A phenylalanine sits one residue from the end of the target, a DUF523 domain-containing protein, and its ring marks one edge of the site addressed by a 76-residue helical minibinder.

Target sequence: MERSKKVIFVSHCLLNQNVRASERERFPGSFKDILELFAESGIGIIQLPCPQLEFNGGLDRKIKTKSSCESNNYRNKCHKLSMNLIGQVENYLKNNYHVVGILGVELSSTCGVHQVLNGRKNVPGKGILMEEIEKEMQKKNFQVPIIGMNLDNIFSSIEKVQSLLKFS

Starting binder: DQEDKQAAGAIAASYLNRYDEIESNPDLSPEEKKKLIEEMIEEAKRDKDESGRSPYQQKQLQIVIEFLEKKLAALQ

Co-folded model of the target and the binder:
């Protein structure tokens, strides 16, 4: 048996729905279809810490807009997490591992990739942690795909990930 | 070799993210989405054939094209 040398970094709540803001969970716990896809592809999974769980409301918190999450303290916490994450990505890349991507969760004020919640509307934007990750990648002058999973359109989101995994 | 595979993944992610922006945009009609996806397919085909892409990158672009063509057919 040989190791795949392939890894994917995944927002915490994609793999553990218990951590999503109240009423945002789409599954009782694990996201079965994405886990099966990862297992079948032989890809290693790195689950990100959840800054909202640790620093911004904890378990059973109400959903928050990006503007309500925006503080220097919270952004600084996300920045420190992004530095740690990008350091891990660099280590895999330096050792000739393939980093397939970093998966976020659309509409999340922390992990959104294309859309965040603003008031009662979904608007274009990127979550605070994803902004810090993108800045750190730019600073380090490398690129890893950042892909958003839309849990209101799971089938399309799974197809996106399947496309990325075909040549990893 | 891994650097080339990493670059190919970034190219694919760029197209897939653009598709996602189109598909999820509530201000676009189905006909507008269809037109934008058609334009993206032609761009990806040109990119695959004219940009001096590596074999890995061309292969990934072909998979992206097939994904987009499947999505376009579902709109018709």
């Amino acid at each position: 048996m040989e190791r795949s040398k392939k890894v994917i970094f995944v927002s915490h709540c994609l793999l553990n729905q218990n951590v999503r803001a109240s009423e945002r969970e789409r599954f009782p716990g694990s996201f079965k279809d994405i886990l099966e896809l990862f297992a079948e592809s032989g890809i290693g999974i790195i689950q990100l810490p959840c800054p909202q769980l640790e620093f911004n409301g904890g378990l059973d918190r109400k959903i928050k807009t990006k503007s309500s999450c925006e503080s220097n303290n919270y952004r600084n916490k996300c920045h420190k997490l992004s530095m740690n994450l990008i350091g891990q990505v660099e280590n895999y890349l330096k050792n000739n591992y393939h980093v397939v991507g970093i998966l976020g969760v659309e509409l999340s004020s922390t992990c959104g990739v294309h859309q965040v919640l603003n008031g009662r509307k979904n608007v274009p934007g990127k979550g605070i942690l994803m902004e810090e990750i993108e800045k750190e990648m730019q600073k380090k002058n490398f690129q890893v795909p950042i892909i958003g999973m839309n849990l209101d359109n799971i089938f399309s989101s799974i197809e996106k990930v399947q496309s990325l995994l075909k040549f990893s | 070799d891994q650097e080339d595979k990493q670059a190919a993944g970034a190219i694919a992610a760029s197209y897939l993210n653009r598709y996602d922006e189109i598909e999820s945009n509530p201000d676009l009609s189905p006909e507008e989405k269809k037109k934008l996806i058609e334009e993206m397919i032609e761009e990806a085909k040109r990119d695959k054939d004219e940009s001096g892409r590596s074999p890995y990158q061309q292969k990934q672009l072909q998979i992206v094209i097939e994904f987009l063509e499947k999505k376009l057919a579902a709109l018709q």

Below, positions up to 76 belong to the binder, and those from 93 upward to the target. Binder helix 3 lies against that phenylalanine, F167, and the target helix bearing E159 and K160. Helix 1 runs from N96 past P145 to H114 and Q115. All structures and binding effects here are computed by a model, not measured.

The first step combines Q6H, N17W and Q60V, and it scores far below the starting design. Q6 had hydrogen bonded to H98 and the V99 backbone, N17 to the I146 backbone, and Q60 had rested against F167. The variant has no reliably modelled placement on the target. Losing amides that pair with backbone is a plausible cause, but the three effects cannot be separated. The starting sequence remains the working design.

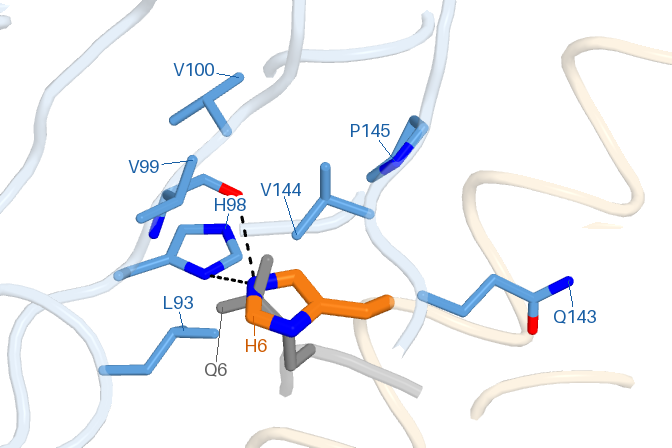
Q6H beside target L93, H98 and V99, with the old side chain gray, the new one orange and target residues blue. Throughout, dashed lines are the polar contacts of just the one model drawn; the discussion ignores those that don't recur across predictions.

Q2F is predicted to be strongly beneficial. The glutamine, at the start of helix 1, reached only N96, hydrogen bonding to its backbone. The phenylalanine gives up that bond and lies across L93, N96 and Y97, while Q60 gains a hydrogen bond to the S163 backbone. Covering this partly hydrophobic patch appears to be worth more than one exposed polar bond. F2 enters the working design.

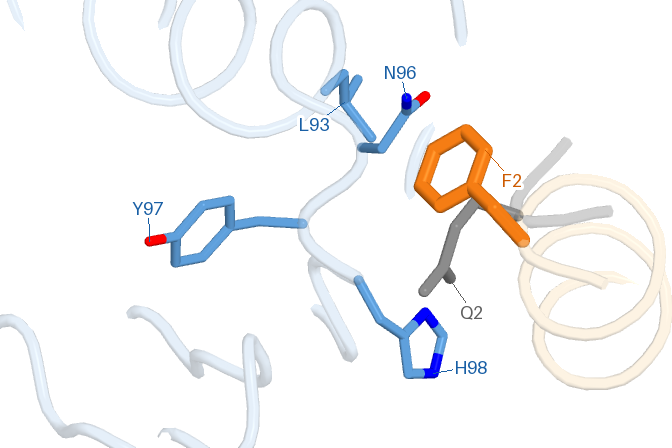
Q2F with target L93, N96, Y97 and H98.

Together, Y56N, Q60Y and K70R score far below the working design. N56 lacks the tyrosine's contact with F167. Y60 still meets F167, but its backbone partner shifts from S163 to S168, and R70 only grazes E159, where the lysine made a salt bridge. On helix 1, Q6 loses its bond to V99, suggesting that the disturbance spreads across the interface. All three are dropped.

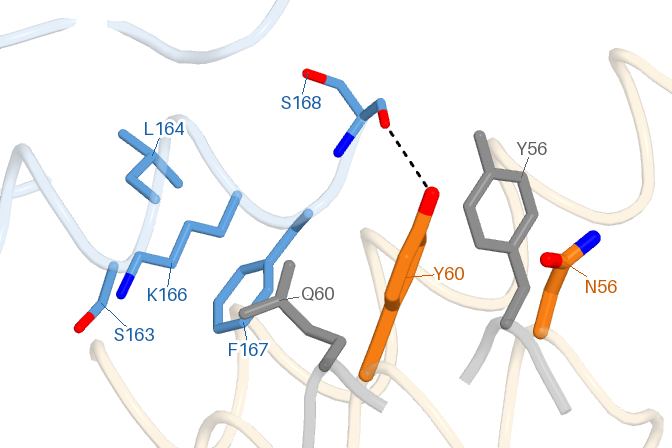
Q60Y and Y56N near target S163, F167 and S168.

The step carrying F2L, N17D and D20S is predicted to be strongly deleterious. L2 touches N96, Y97 and H98 but misses L93. D17 holds on to H114 yet loses the bond to the I146 backbone, perhaps because a carboxylate cannot donate a hydrogen bond as an amide can. S20 reduces the K160 salt bridge to a hydrogen bond. Any of these could contribute, and none is kept.

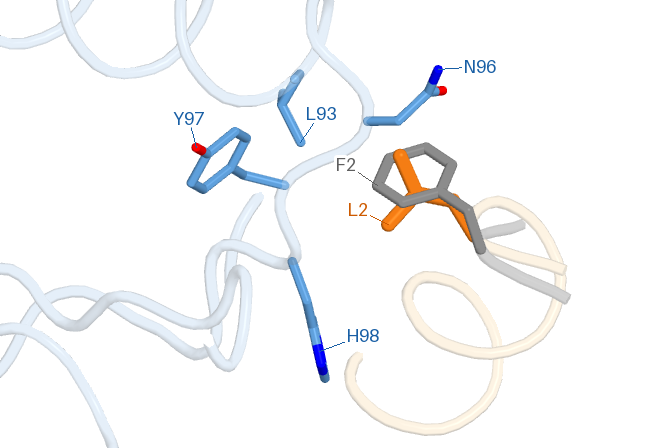
F2L with target L93, N96, Y97 and H98.

A10L scores above the working design. The alanine, on helix 1, hardly reached P145, whereas leucine spans Q143, V144 and P145. The longer nonpolar side chain probably fills unused space over the valine and proline, and it sacrifices no polar bond to do so. L10 is carried forward.

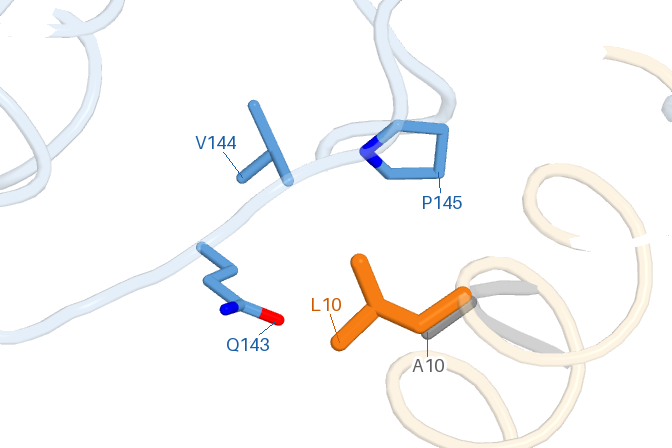
A10L with target Q143, V144 and P145.

Y56Q is predicted to be neutral and is not adopted. In the working design, this helix 3 tyrosine leans on F167 and hydrogen bonds to the backbone of F167 and S168. Glutamine merely brushes F167. These contacts with the target's tail therefore seem dispensable, and losing the ring is unlikely to explain the earlier drop with Y56N by itself.

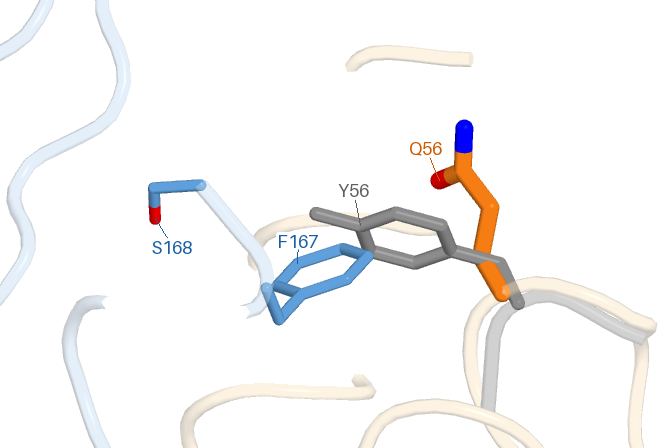
Y56Q beside target F167 and S168.

With F2Y, the design scores about level. Phenylalanine now covers L93, N96, Y97 and H98, while tyrosine retains only N96. The contacts do not explain why this costs so little, although both residues offer an aromatic ring. F2 stays.

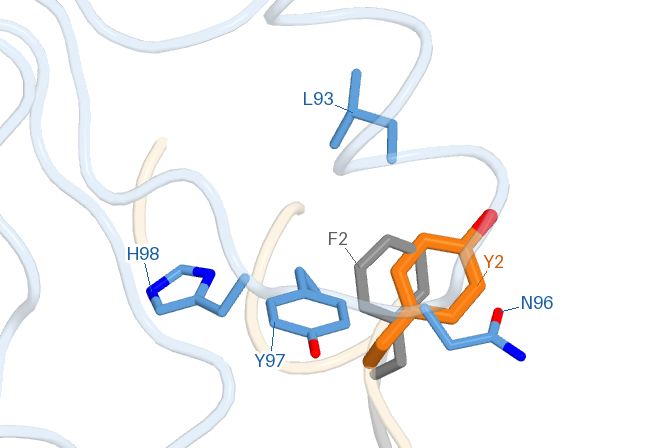
F2Y with target L93, N96, Y97 and H98.

The predicted effect of K59W is neutral. The lysine lay against F167, and the much larger indole only skims K166, F167 and S168, while Y56 loses its bond to the F167 backbone. A large ring evidently finds no snug seat here, so K59 remains.

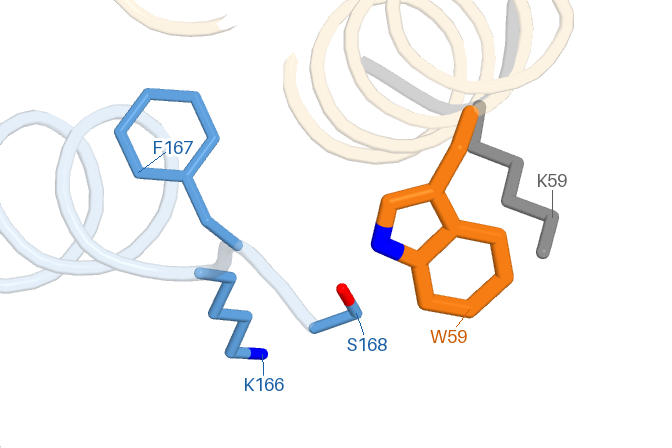
K59W near target K166, F167 and S168.

Combining D20S, S24N and K71M leaves the design scoring about the same. S20 trades the K160 salt bridge for a hydrogen bond, but also removes a negative charge near E106. N24 adds hydrogen bonds with Q115 and N150. M71 replaces the lysine's bond to S156 and salt bridge to E159 with packing against F155, S156 and E159. Gains and losses may cancel, and the set is not retained.

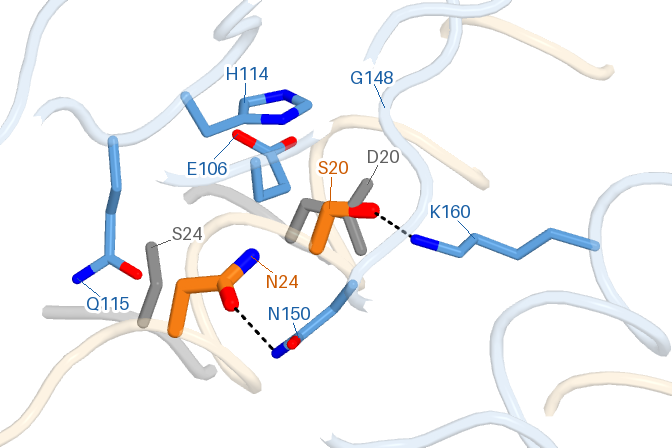
D20S and S24N among target E106, H114, Q115, N150 and K160.

A12L scores below the working design. The alanine, on helix 1, made only slight contact with L164, and leucine reaches both L164 and F167. However, two helix 3 contacts with S163 disappear: the Q60 hydrogen bond and the packing of F67. The added bulk may nudge helix 3 off its seat, costing more than the new hydrophobic contact returns. A12 stays.

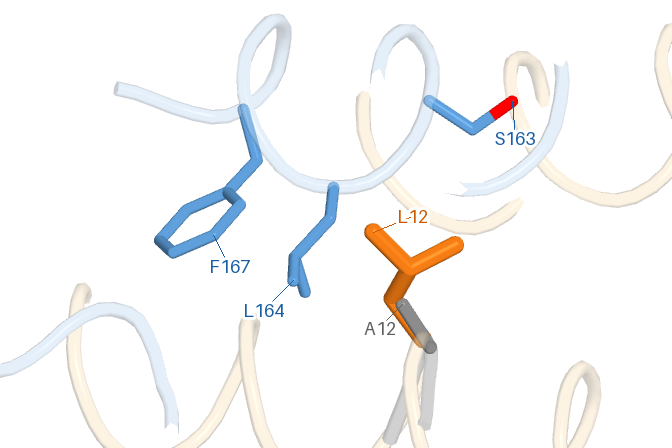
A12L with target S163, L164 and F167.

S24L, I63A and K71M are jointly predicted to be beneficial. Serine 24, late in helix 1, touched only Q115. Leucine spreads over E106, H114, Q115 and N150, and its backbone hydrogen bonds to Q115. A63 keeps F167 but gives up the isoleucine's contacts with S163 and K166, and binder E66 gains a salt bridge to K166, possibly using the freed room. M71 again lies against F155, S156 and E159. It also appeared in a neutral combination, which hints at a role for the other two, but no substitution is isolated. All three join the working design.

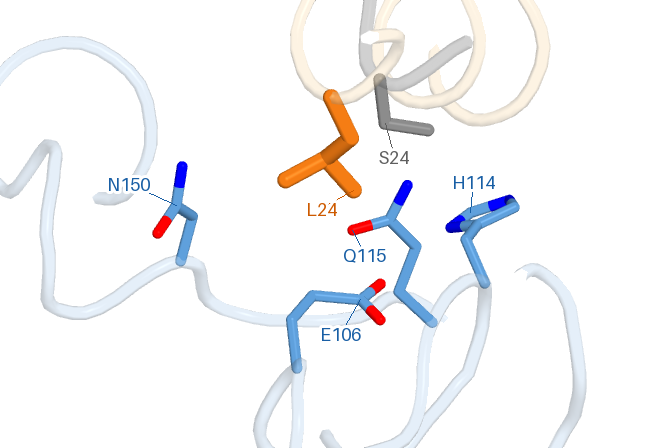
S24L with target E106, H114, Q115 and N150.

E21Q makes no appreciable difference to predicted binding. Glutamate and glutamine both rest against H114, so this contact seems to depend little on charge. E21 is retained.

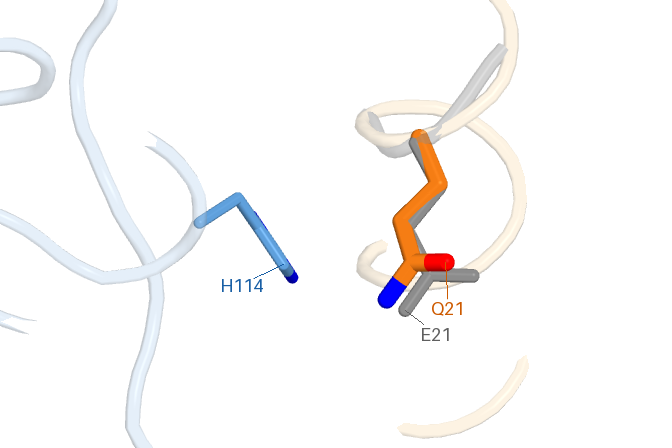
E21Q beside target H114.

On its own, K70R scores level with the working design and is left out. Arginine preserves the lysine's salt bridge to E159, so either positive side chain appears to serve. With Y56Q also neutral, suspicion for the earlier helix 3 loss shifts toward Q60Y, though that substitution is not tested alone and the background has changed.

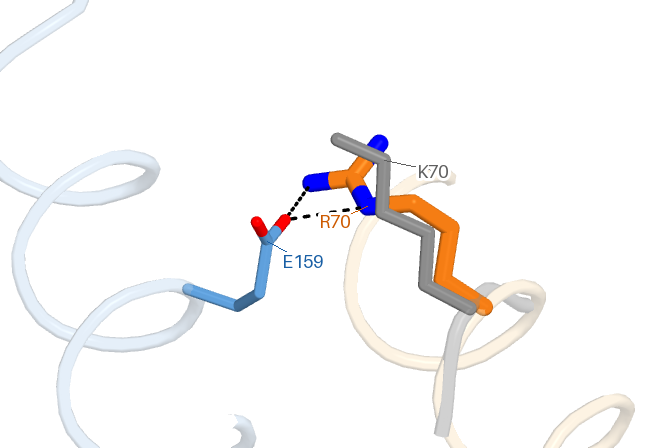
K70R with target E159.

The charge reversal E50K is predicted to be neutral. Position 50 lies on helix 2, where neither side chain makes a lasting contact with the target, which probably explains the indifference. E50 stays.

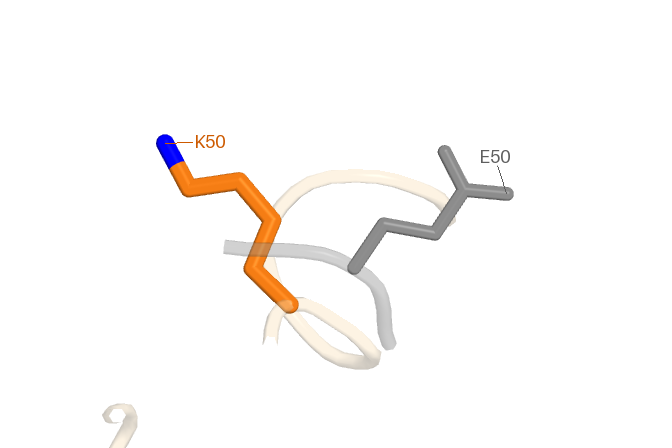
E50K, with no target residue close enough to be drawn.

D20L is predicted to be deleterious and is discarded. The aspartate sat against H114 and formed a salt bridge with K160, despite the nearby negative charge of E106. Leucine contacts E106, H114 and G148 but abandons K160. Elsewhere, Q6 loses its hydrogen bond to H98, and L16 its contact with I147. Since serine was tolerated in one combination, the likely need is a polar partner for K160, not necessarily a charged one.

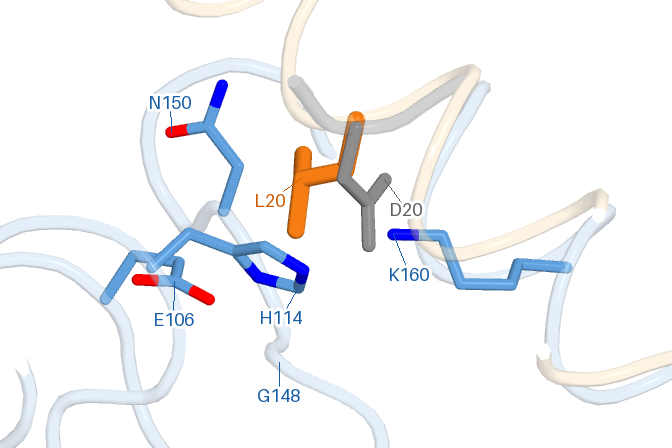
D20L among target E106, H114, G148 and K160.

Made together, F2H, D20S and L24E score about even with the working design. H2 keeps a ring against L93, N96 and Y97, losing H98 but adding a bond to the Y97 backbone. S20 again hydrogen bonds to K160. E24 keeps the main-chain bond to Q115, loses H114 and N150, and puts a negative charge near E106 just as S20 removes one. The effects may offset each other, but leucine is evidently not indispensable at 24. None is carried forward.

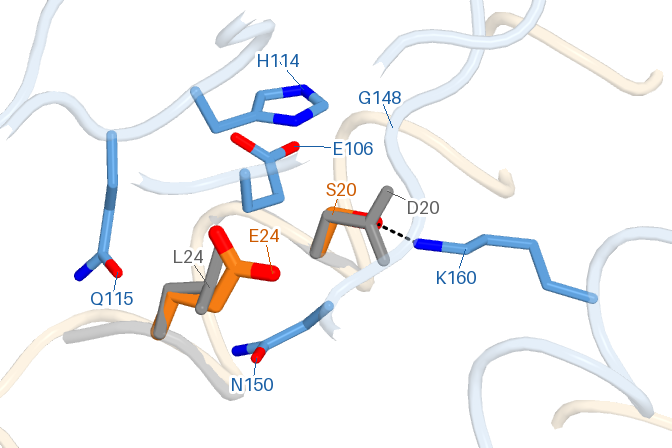
L24E and D20S among target E106, H114, Q115, N150 and K160.

The best design overall carries Q2F, A10L, S24L, I63A and K71M. It scores far above the start, and its interface is modelled with confidence.

Final binder: DFEDKQAAGLIAASYLNRYDEIELNPDLSPEEKKKLIEEMIEEAKRDKDESGRSPYQQKQLQAVIEFLEKMLAALQ

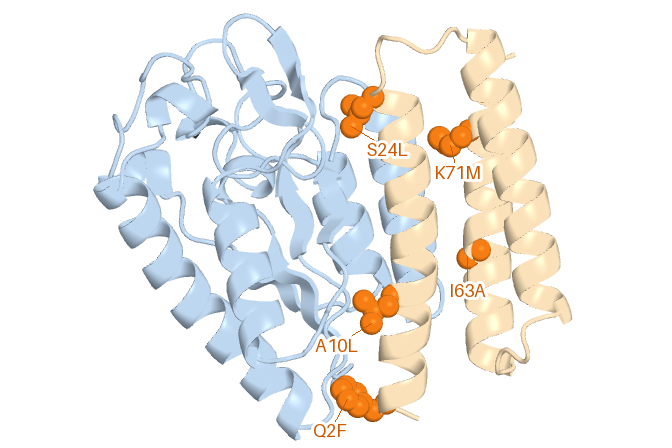
The final complex, with the target pale blue, the binder pale orange and side chains that differ from the start as orange spheres.

For this target, the predictions favor nonpolar coverage along helix 1 around a preserved set of polar contacts. The clearest gains come from an aromatic ring at binder position 2, by target L93, N96 and Y97, and from leucine at 10, over V144 and P145. Leucine at 24, alanine at 63 and methionine at 71 are favored as a group. Position 20 appears to need a polar side chain that can reach K160, and either lysine or arginine at 70 pairs with E159. The amides Q6, N17 and Q60, which bond to the backbone of V99, I146 and S163, are safest left in place: every variant altering them scores far lower, though always alongside other changes. Positions 21, 50, 56 and 59 tolerate the single substitutions tried but gain nothing from them. The predictions argue against extra bulk at 12 and against a hydrophobic side chain at 20, where new packing comes at the expense of existing contacts.